User: The target is cysteine proteinase inhibitor 5-like, from Cucumis.

Target sequence: MASDPVPGAGGYTPVKDPQSPHMKELAEWAVAEYNKKEGTHLRFVCILECESQIVEGVNYRFILKANDEKANEGNYEAIVWEKTWEDFKELVYFKQLLLSES

Starting minibinder: QKFILDKKEVIELFKELEKVDEKIKKRVRGFREQMAKEDDEEEMKLIFKDFMKFVKKTAGDSKEVQALIVDFLNEEADRQ

A model of the two together, with the target as the first chain:
Amino acid sequence: MASDPVPGAGGYTPVKDPQSPHMKELAEWAVAEYNKKEGTHLRFVCILECESQIVEGVNYRFILKANDEKANEGNYEAIVWEKTWEDFKELVYFKQLLLSES
Amino acid sequence: QKFILDKKEVIELFKELEKVDEKIKKRVRGFREQMAKEDDEEEMKLIFKDFMKFVKKTAGDSKEVQALIVDFLNEEADRQ
Repeated sequence: MASDPVPGAGGYTPVKDPQSPHMKELAEWAVAEYNKKEGTHLRFVCILECESQIVEGVNYRFILKANDEKANEGNYEAIVWEKTWEDFKELVYFKQLLLSES
Repeated sequence: QKFILDKKEVIELFKELEKVDEKIKKRVRGFREQMAKEDDEEEMKLIFKDFMKFVKKTAGDSKEVQALIVDFLNEEADRQ
């Protein structure tokens, strides 16, 4: 058995404290990084959910709330890959969630 | 890039992991012994990198092991 394609193998698990200073820092950074890359102006509001997955580092999956430049509220999914021992982070995924009502 | 984790705290993480998961105990002990005698930041970074690769391959479905590691990393980040 080389690899296991089953969903959830090595999958995400809830973070103990989704509202910790570090989790807020990463979520805010994710929004700022998305804005920089896409030329948008989202304003971070809060973290709704936070999960983690061990890779060669940690993938943090956020469900977060942010306002666009017209003050429309939206829910977004962001994944940040962090290697704290290298002071490294990268925004891997960022998309608005269309299943949430704004 | 310099090693930003506290070596003493990393060694304590390894000791905790050795207690909670018998499947990985022997290999984690090896990482702990390597880390304990290493003073060079680049080498400590490589040891931890190899440890994380090992965890991904062998303990990826252990929620307890993953939680301990993630909690440790978050606590270290908040400490700084």

Every structure and every change in binding here is a prediction, not a measurement.

The binder's loop residue L5 rests against target W85. What does L5→I do?

Model: Predicted binding is about the same, so the starting design remains the template, the best design so far and the one each candidate is built on and compared with. I5 still meets W85, which suggests that either branched hydrophobic side chain serves here.

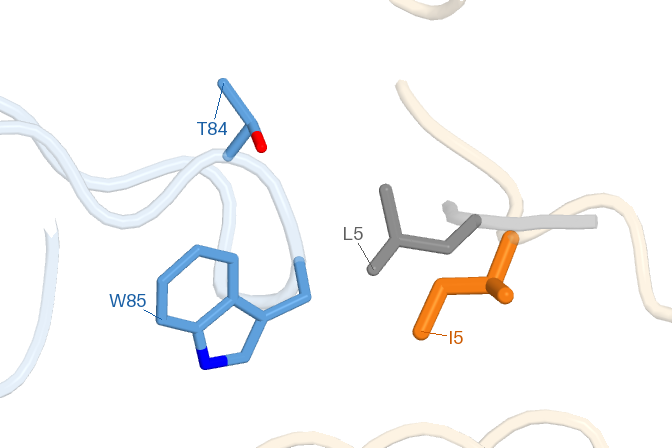
L5→I near target T84 and W85, with the old side chain gray, the new one orange and target residues blue. These views use one predicted model apiece and draw its polar contacts as dashes; the discussion ignores those that don't recur across predictions.

User: Binder Q66, in helix 4, lies against target I54. What about Q66→N?

Model: This candidate is expected to be a stronger binder and becomes the template. N66 keeps the I54 contact, while binder V70 loses its own. Asparagine offers the same amide on a shorter side chain, which may fit more easily against this target strand.

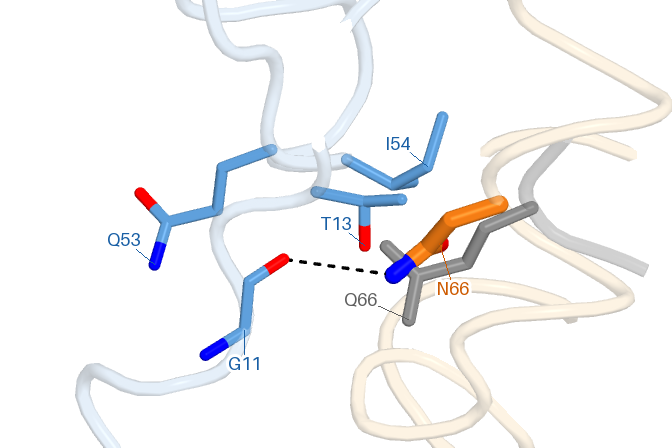
Q66→N with target G11, T13, Q53 and I54.

User: With binder N66 now against target I54, how does N66→H fare?

Model: It is expected to hurt, so N66 stays. H66 touches target T13, Q53 and I54 and hydrogen-bonds to the side chain and backbone of S52. Those additions do not explain the decline, though the ring may shift the fit: binder F3 loses a backbone hydrogen bond to target D87, and binder M52 leaves I54.

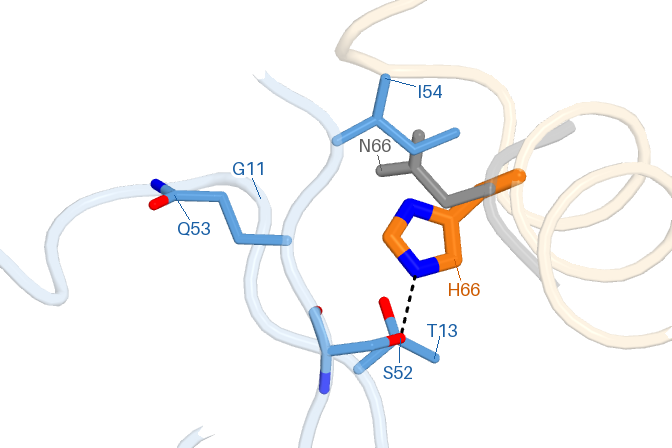
N66→H with target G11, T13, S52, Q53 and I54.

User: Consider F3→Y, N66→S and D78→L together. Binder loop residue F3 contacts target T84, W85 and D87. In helix 4, N66 meets target I54, while D78 touches target P21 and hydrogen-bonds to the H22 backbone.

Model: The result is a far poorer predicted binder. Y3 keeps T84 and W85 but loses the D87 bond, S66 hardly reaches I54, and L78 keeps P21 but has no polar side chain to bond with H22. The lost hydrogen bonds may matter, though no substitution can be blamed alone.

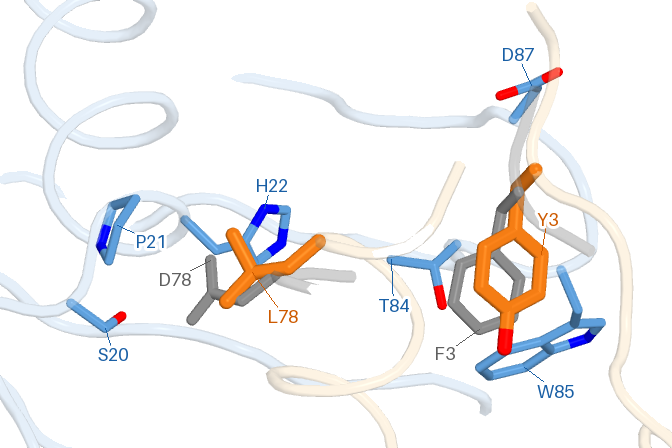
F3→Y and D78→L with target S20, P21, H22, T84, W85 and D87.

User: Binder K56, in helix 3, leans on target V55. What follows from K56→A?

Model: The substitution is expected to help and joins the template. A56 still touches V55, and binder N66 now reaches target T13 and hydrogen-bonds to the side chain and backbone of S52. Removing a charged, flexible side chain beside a valine may let the binder settle more favorably.

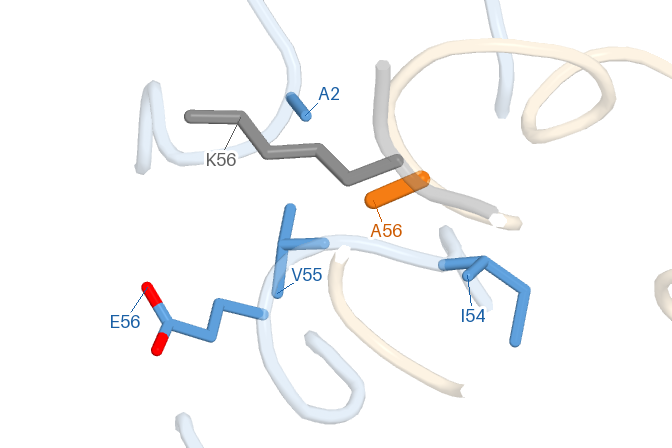
K56→A with target A2, I54, V55 and E56.

User: And K63→P, where the binder's helix 4 lysine contacts target T13?

Model: Expected binding is essentially unchanged, and the template keeps K63. P63 only grazes T13, so the lysine's contact probably contributes little.

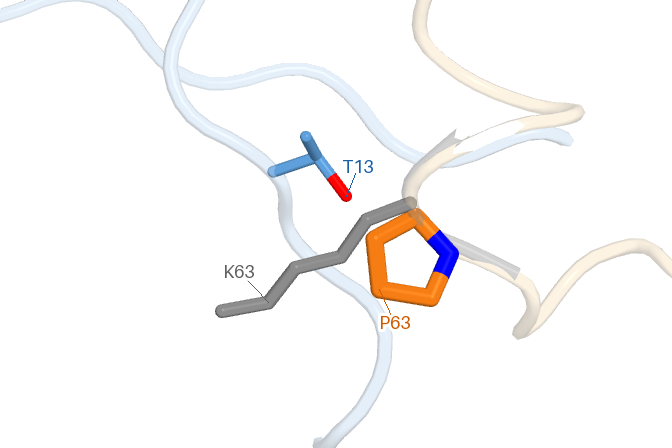
K63→P beside target T13.

User: Binder F48, in helix 3, sits against target W85. Does F48→M change anything?

Model: It is expected neither to help nor to hurt, so F48 stays. M48 still meets W85, suggesting that an aromatic ring is optional. The binder's N-terminal contacts also rearrange: I4 gains a backbone hydrogen bond with target W85, while F3 lets go of target T84 and D87.

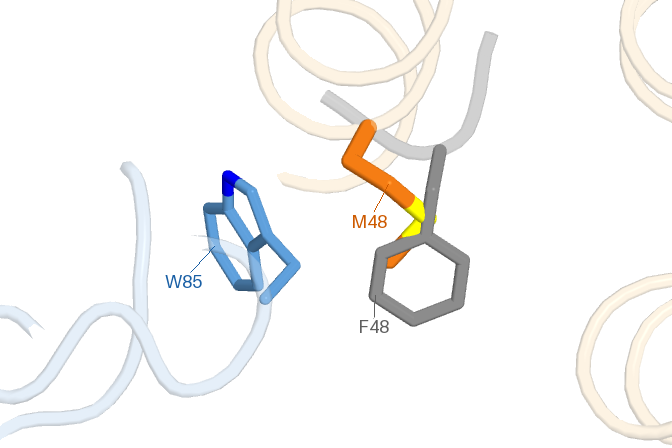
F48→M beside target W85.

User: Binder L13, in helix 1, has no lasting contact with the target. What happens with L13→F?

Model: This candidate is expected to be a weaker binder. F13 makes no lasting contact either, but binder N66 loses target T13 and its hydrogen bonds to S52. The larger ring may disturb the packing of the binder's own helices and so affect the interface indirectly.

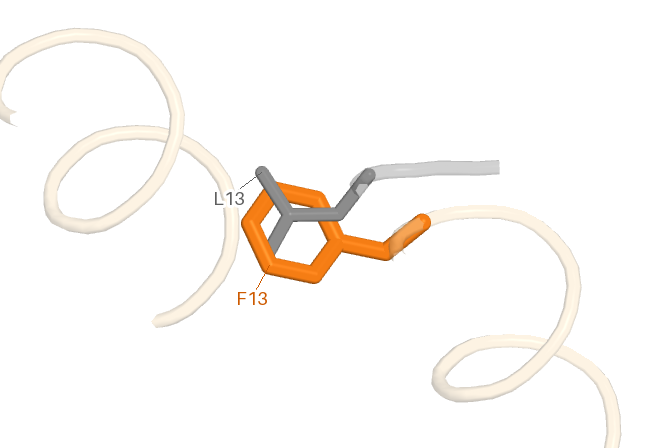
L13→F, with no target residue near enough to draw.

User: What about K2→E, G60→A and I69→L? In the binder's loops, K2 brushes target D87 and G60 brushes target G11 and I54. I69, in helix 4, rests on that same I54.

Model: Together they are expected to hurt. E2 has no steady partner, A60 skims I54, and L69 stays against it. Binder F3, M52 and K63 lose their links to target D87, I54 and T13, respectively. Repulsion between E2 and D87 is plausible, as is a poorer fit for leucine, but this candidate cannot separate them.

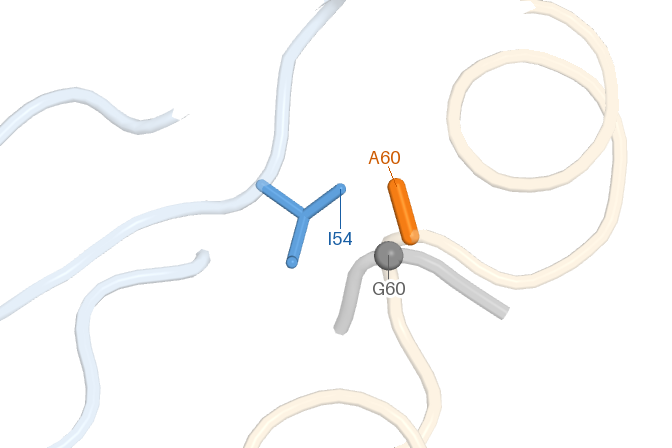
G60→A beside target I54.

User: What does G60→A do alone, given that glycine's light touch on target G11 and I54?

Model: Predicted binding holds level, and G60 stays. A60 settles against I54, while binder N66 loses target T13 and its bond to the S52 backbone, perhaps an even trade. The previous decline therefore probably involves K2→E or I69→L.

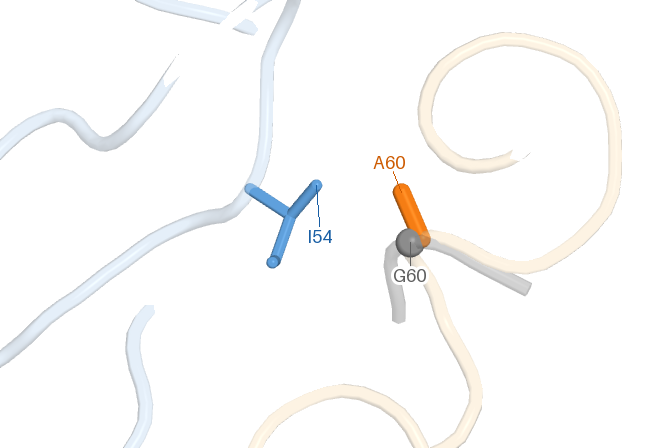
G60→A with target I54.

User: Take V10→A, K49→G and K63→P. Binder V10, in helix 1, has no regular target contact. K49, in helix 3, grazes target E56, W85 and E86, and K63 meets target T13.

Model: This is a better predicted binder, and all three substitutions enter the template. A10 remains off the interface, G49 only skims W85, P63 only skims T13, and binder A56 gains target E56. These contacts do not readily explain the gain. Since K63→P alone is neutral, at least one of the others probably contributes.

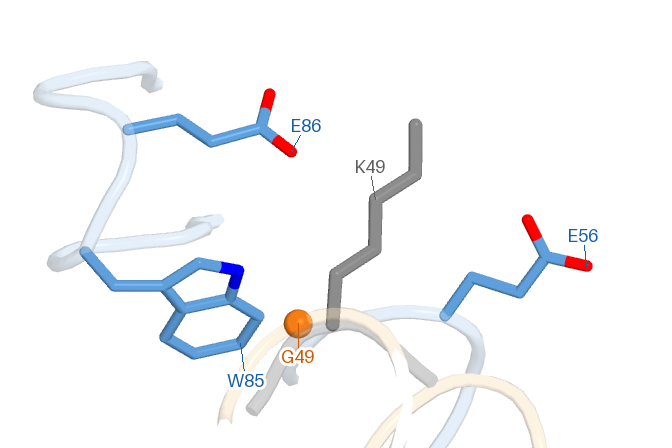
K49→G with target E56, W85 and E86.

User: How about K45→Y, G49→N and N66→M? In binder helix 3, K45 lies against target W85 and G49 brushes it. Binder N66 touches target T13 and I54 and hydrogen-bonds to S52.

Model: The candidate is expected to be a much weaker binder. Y45 keeps W85 and hydrogen-bonds to target E86, and N49 bonds to W85, but M66 retains only I54. Methionine cannot replace the amide's bonds to S52, which may be part of the cost, although the other substitutions could also strain the fit.

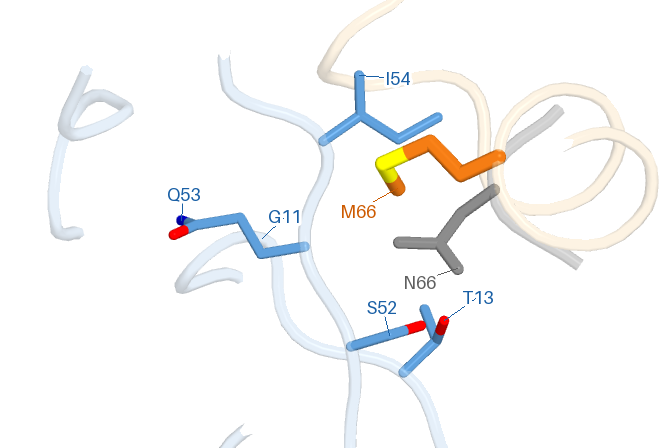
N66→M with target G11, T13, S52, Q53 and I54.

User: Binder A56 touches target V55 and E56. In helix 4, D71 meets target K16 and N74 hydrogen-bonds to target Y60. What comes of A56→M, D71→W and N74→V?

Model: It is an equally good predicted binder, so the template stands. M56 adds target A9 and I54, W71 stays on K16, and V74 trades the Y60 bond for contact with target H22. Gains may offset losses, and position 56 apparently has room for a long, uncharged side chain.

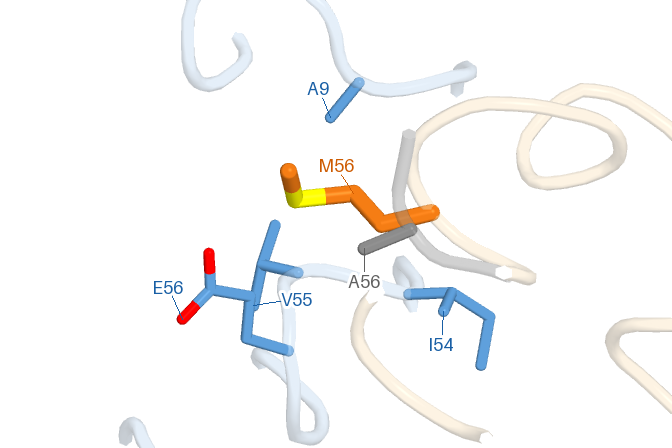
A56→M with target A9, I54, V55 and E56.

User: And F3→V, K57→M and L73→K? Binder F3 rests on target T84 and W85, K57 in helix 3 grazes target E56, and L73 in helix 4 lies against target W85.

Model: That combination is expected to hurt greatly. V3 and M57 have no stable target contact, and K73 hydrogen-bonds to T84 instead of covering W85. Taking hydrophobic cover from the tryptophan is a likely cause, though each substitution's share is unknown.

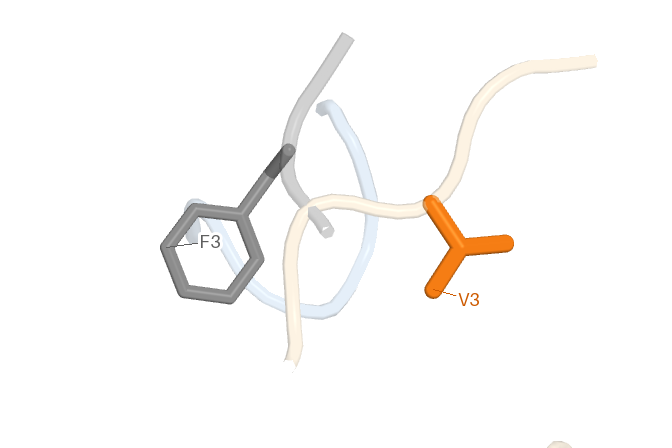
F3→V, with the old binder laid onto the new pose and no target residue near enough to draw.

User: Binder D71 sits against target K16. What does D71→Q do?

Model: Little difference in binding is expected, and D71 stays. Q71 is uncharged and scarcely reaches K16, so a negative charge beside this lysine seems dispensable.

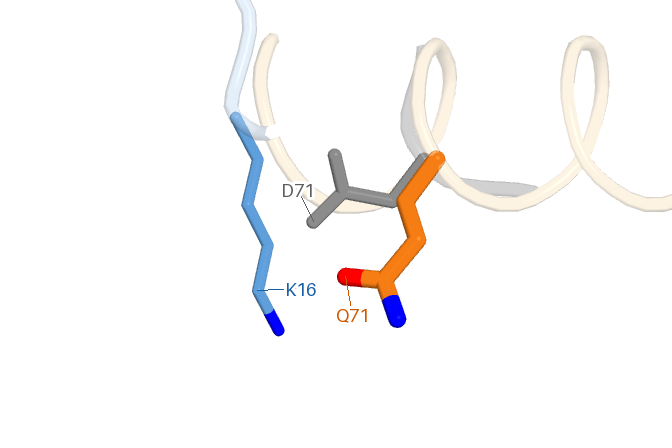
D71→Q beside target K16.

User: What about K45→T, G49→W and N74→Y? Binder K45 contacts target W85, G49 skims it, and binder N74 hydrogen-bonds to target Y60.

Model: This candidate is a much poorer predicted binder. Its placement on the target is too uncertain for contacts to be read. The added aromatic side chains might crowd the interface, but that is conjecture.

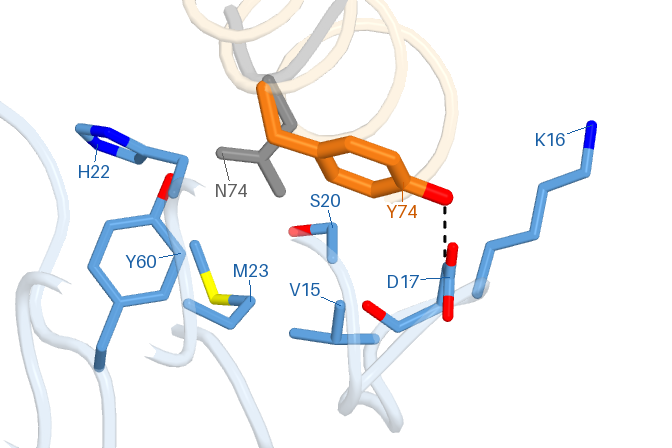
N74→Y with target V15, K16, D17, S20, H22, M23 and Y60.

User: Binder L73 lies against target W85. How does L73→R fare?

Model: Even alone, it is expected to hurt badly. R73 leaves W85 to touch and hydrogen-bond with target T84. Binder M52, V70 and N74 lose their links to target I54, V58 and Y60, respectively. As with lysine earlier, a long, charged side chain seems ill suited to this hydrophobic spot.

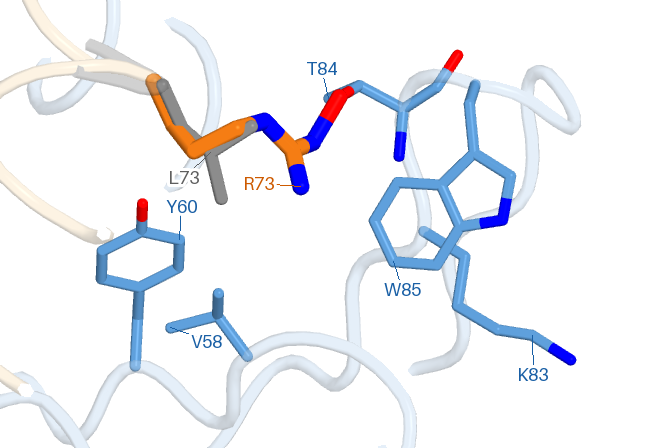
L73→R with target V58, Y60, K83, T84 and W85.

User: Binder M52, in helix 3, touches target I54, G57 and W85. What about M52→L?

Model: The candidate is expected to be a far weaker binder. L52 keeps only W85, and binder A56 loses target E56. Leucine is also hydrophobic, but it is shorter and branched, so it probably cannot span this surface as methionine does.

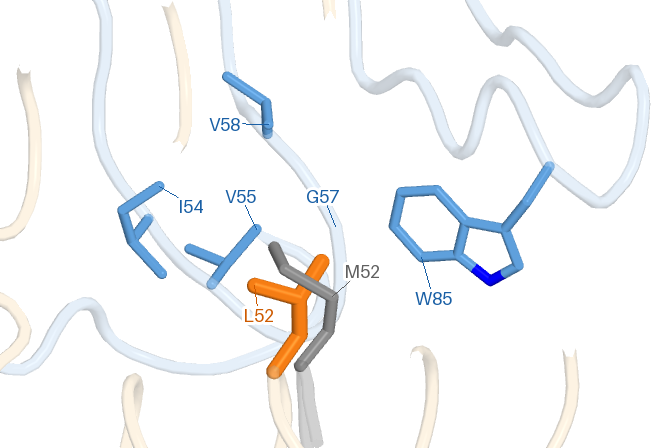
M52→L with target I54, V55, G57, V58 and W85.

User: Which design is best overall?

Model: It is the template carrying V10→A, K49→G, K56→A, K63→P and Q66→N. It is expected to be a much stronger binder than the starting design, and its interface is predicted with confidence.

Final sequence: QKFILDKKEAIELFKELEKVDEKIKKRVRGFREQMAKEDDEEEMKLIFGDFMKFVAKTAGDSPEVNALIVDFLNEEADRQ

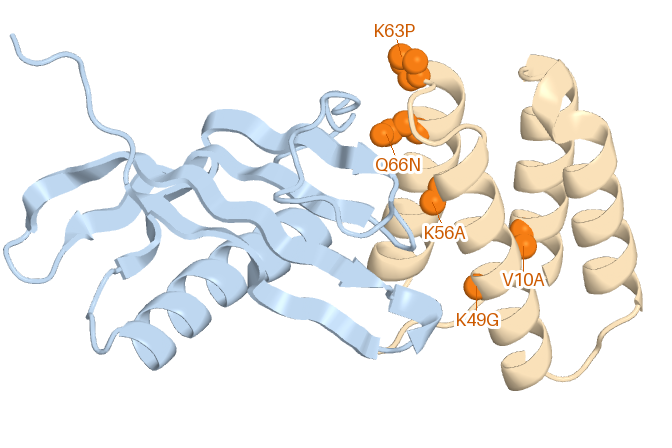
The whole final complex, with the target pale blue, the binder pale orange and side chains that differ from the start as orange spheres.

User: What does this target want from a binder?

Model: The predictions favor hydrophobic cover around target W85 and I54. The clearest cases are binder M52, whose flexible chain reaches both, and L73 against W85. Binder F3 and F48 add to that cover, with methionine tolerated at 48, while the evidence for F3 comes only from combined substitutions.

At binder position 66 they favor asparagine, a compact amide that can lie on target I54 and hydrogen-bond to S52. At 56, beside target V55, they prefer alanine to lysine. Binder I69, V70, N74, A77 and D78 extend the interface along helix 4 toward target Y60, P21 and H22, though none is varied alone. Binder positions 5, 60, 63 and 71 tolerate the single substitutions tried.

The predictions disfavor leucine at binder position 52, a positive charge at 73, histidine at 66 and a bulky ring at 13, even though that position lies off the interface. They also caution against judging by added hydrogen bonds, since several poorer candidates gain them while giving up existing contacts.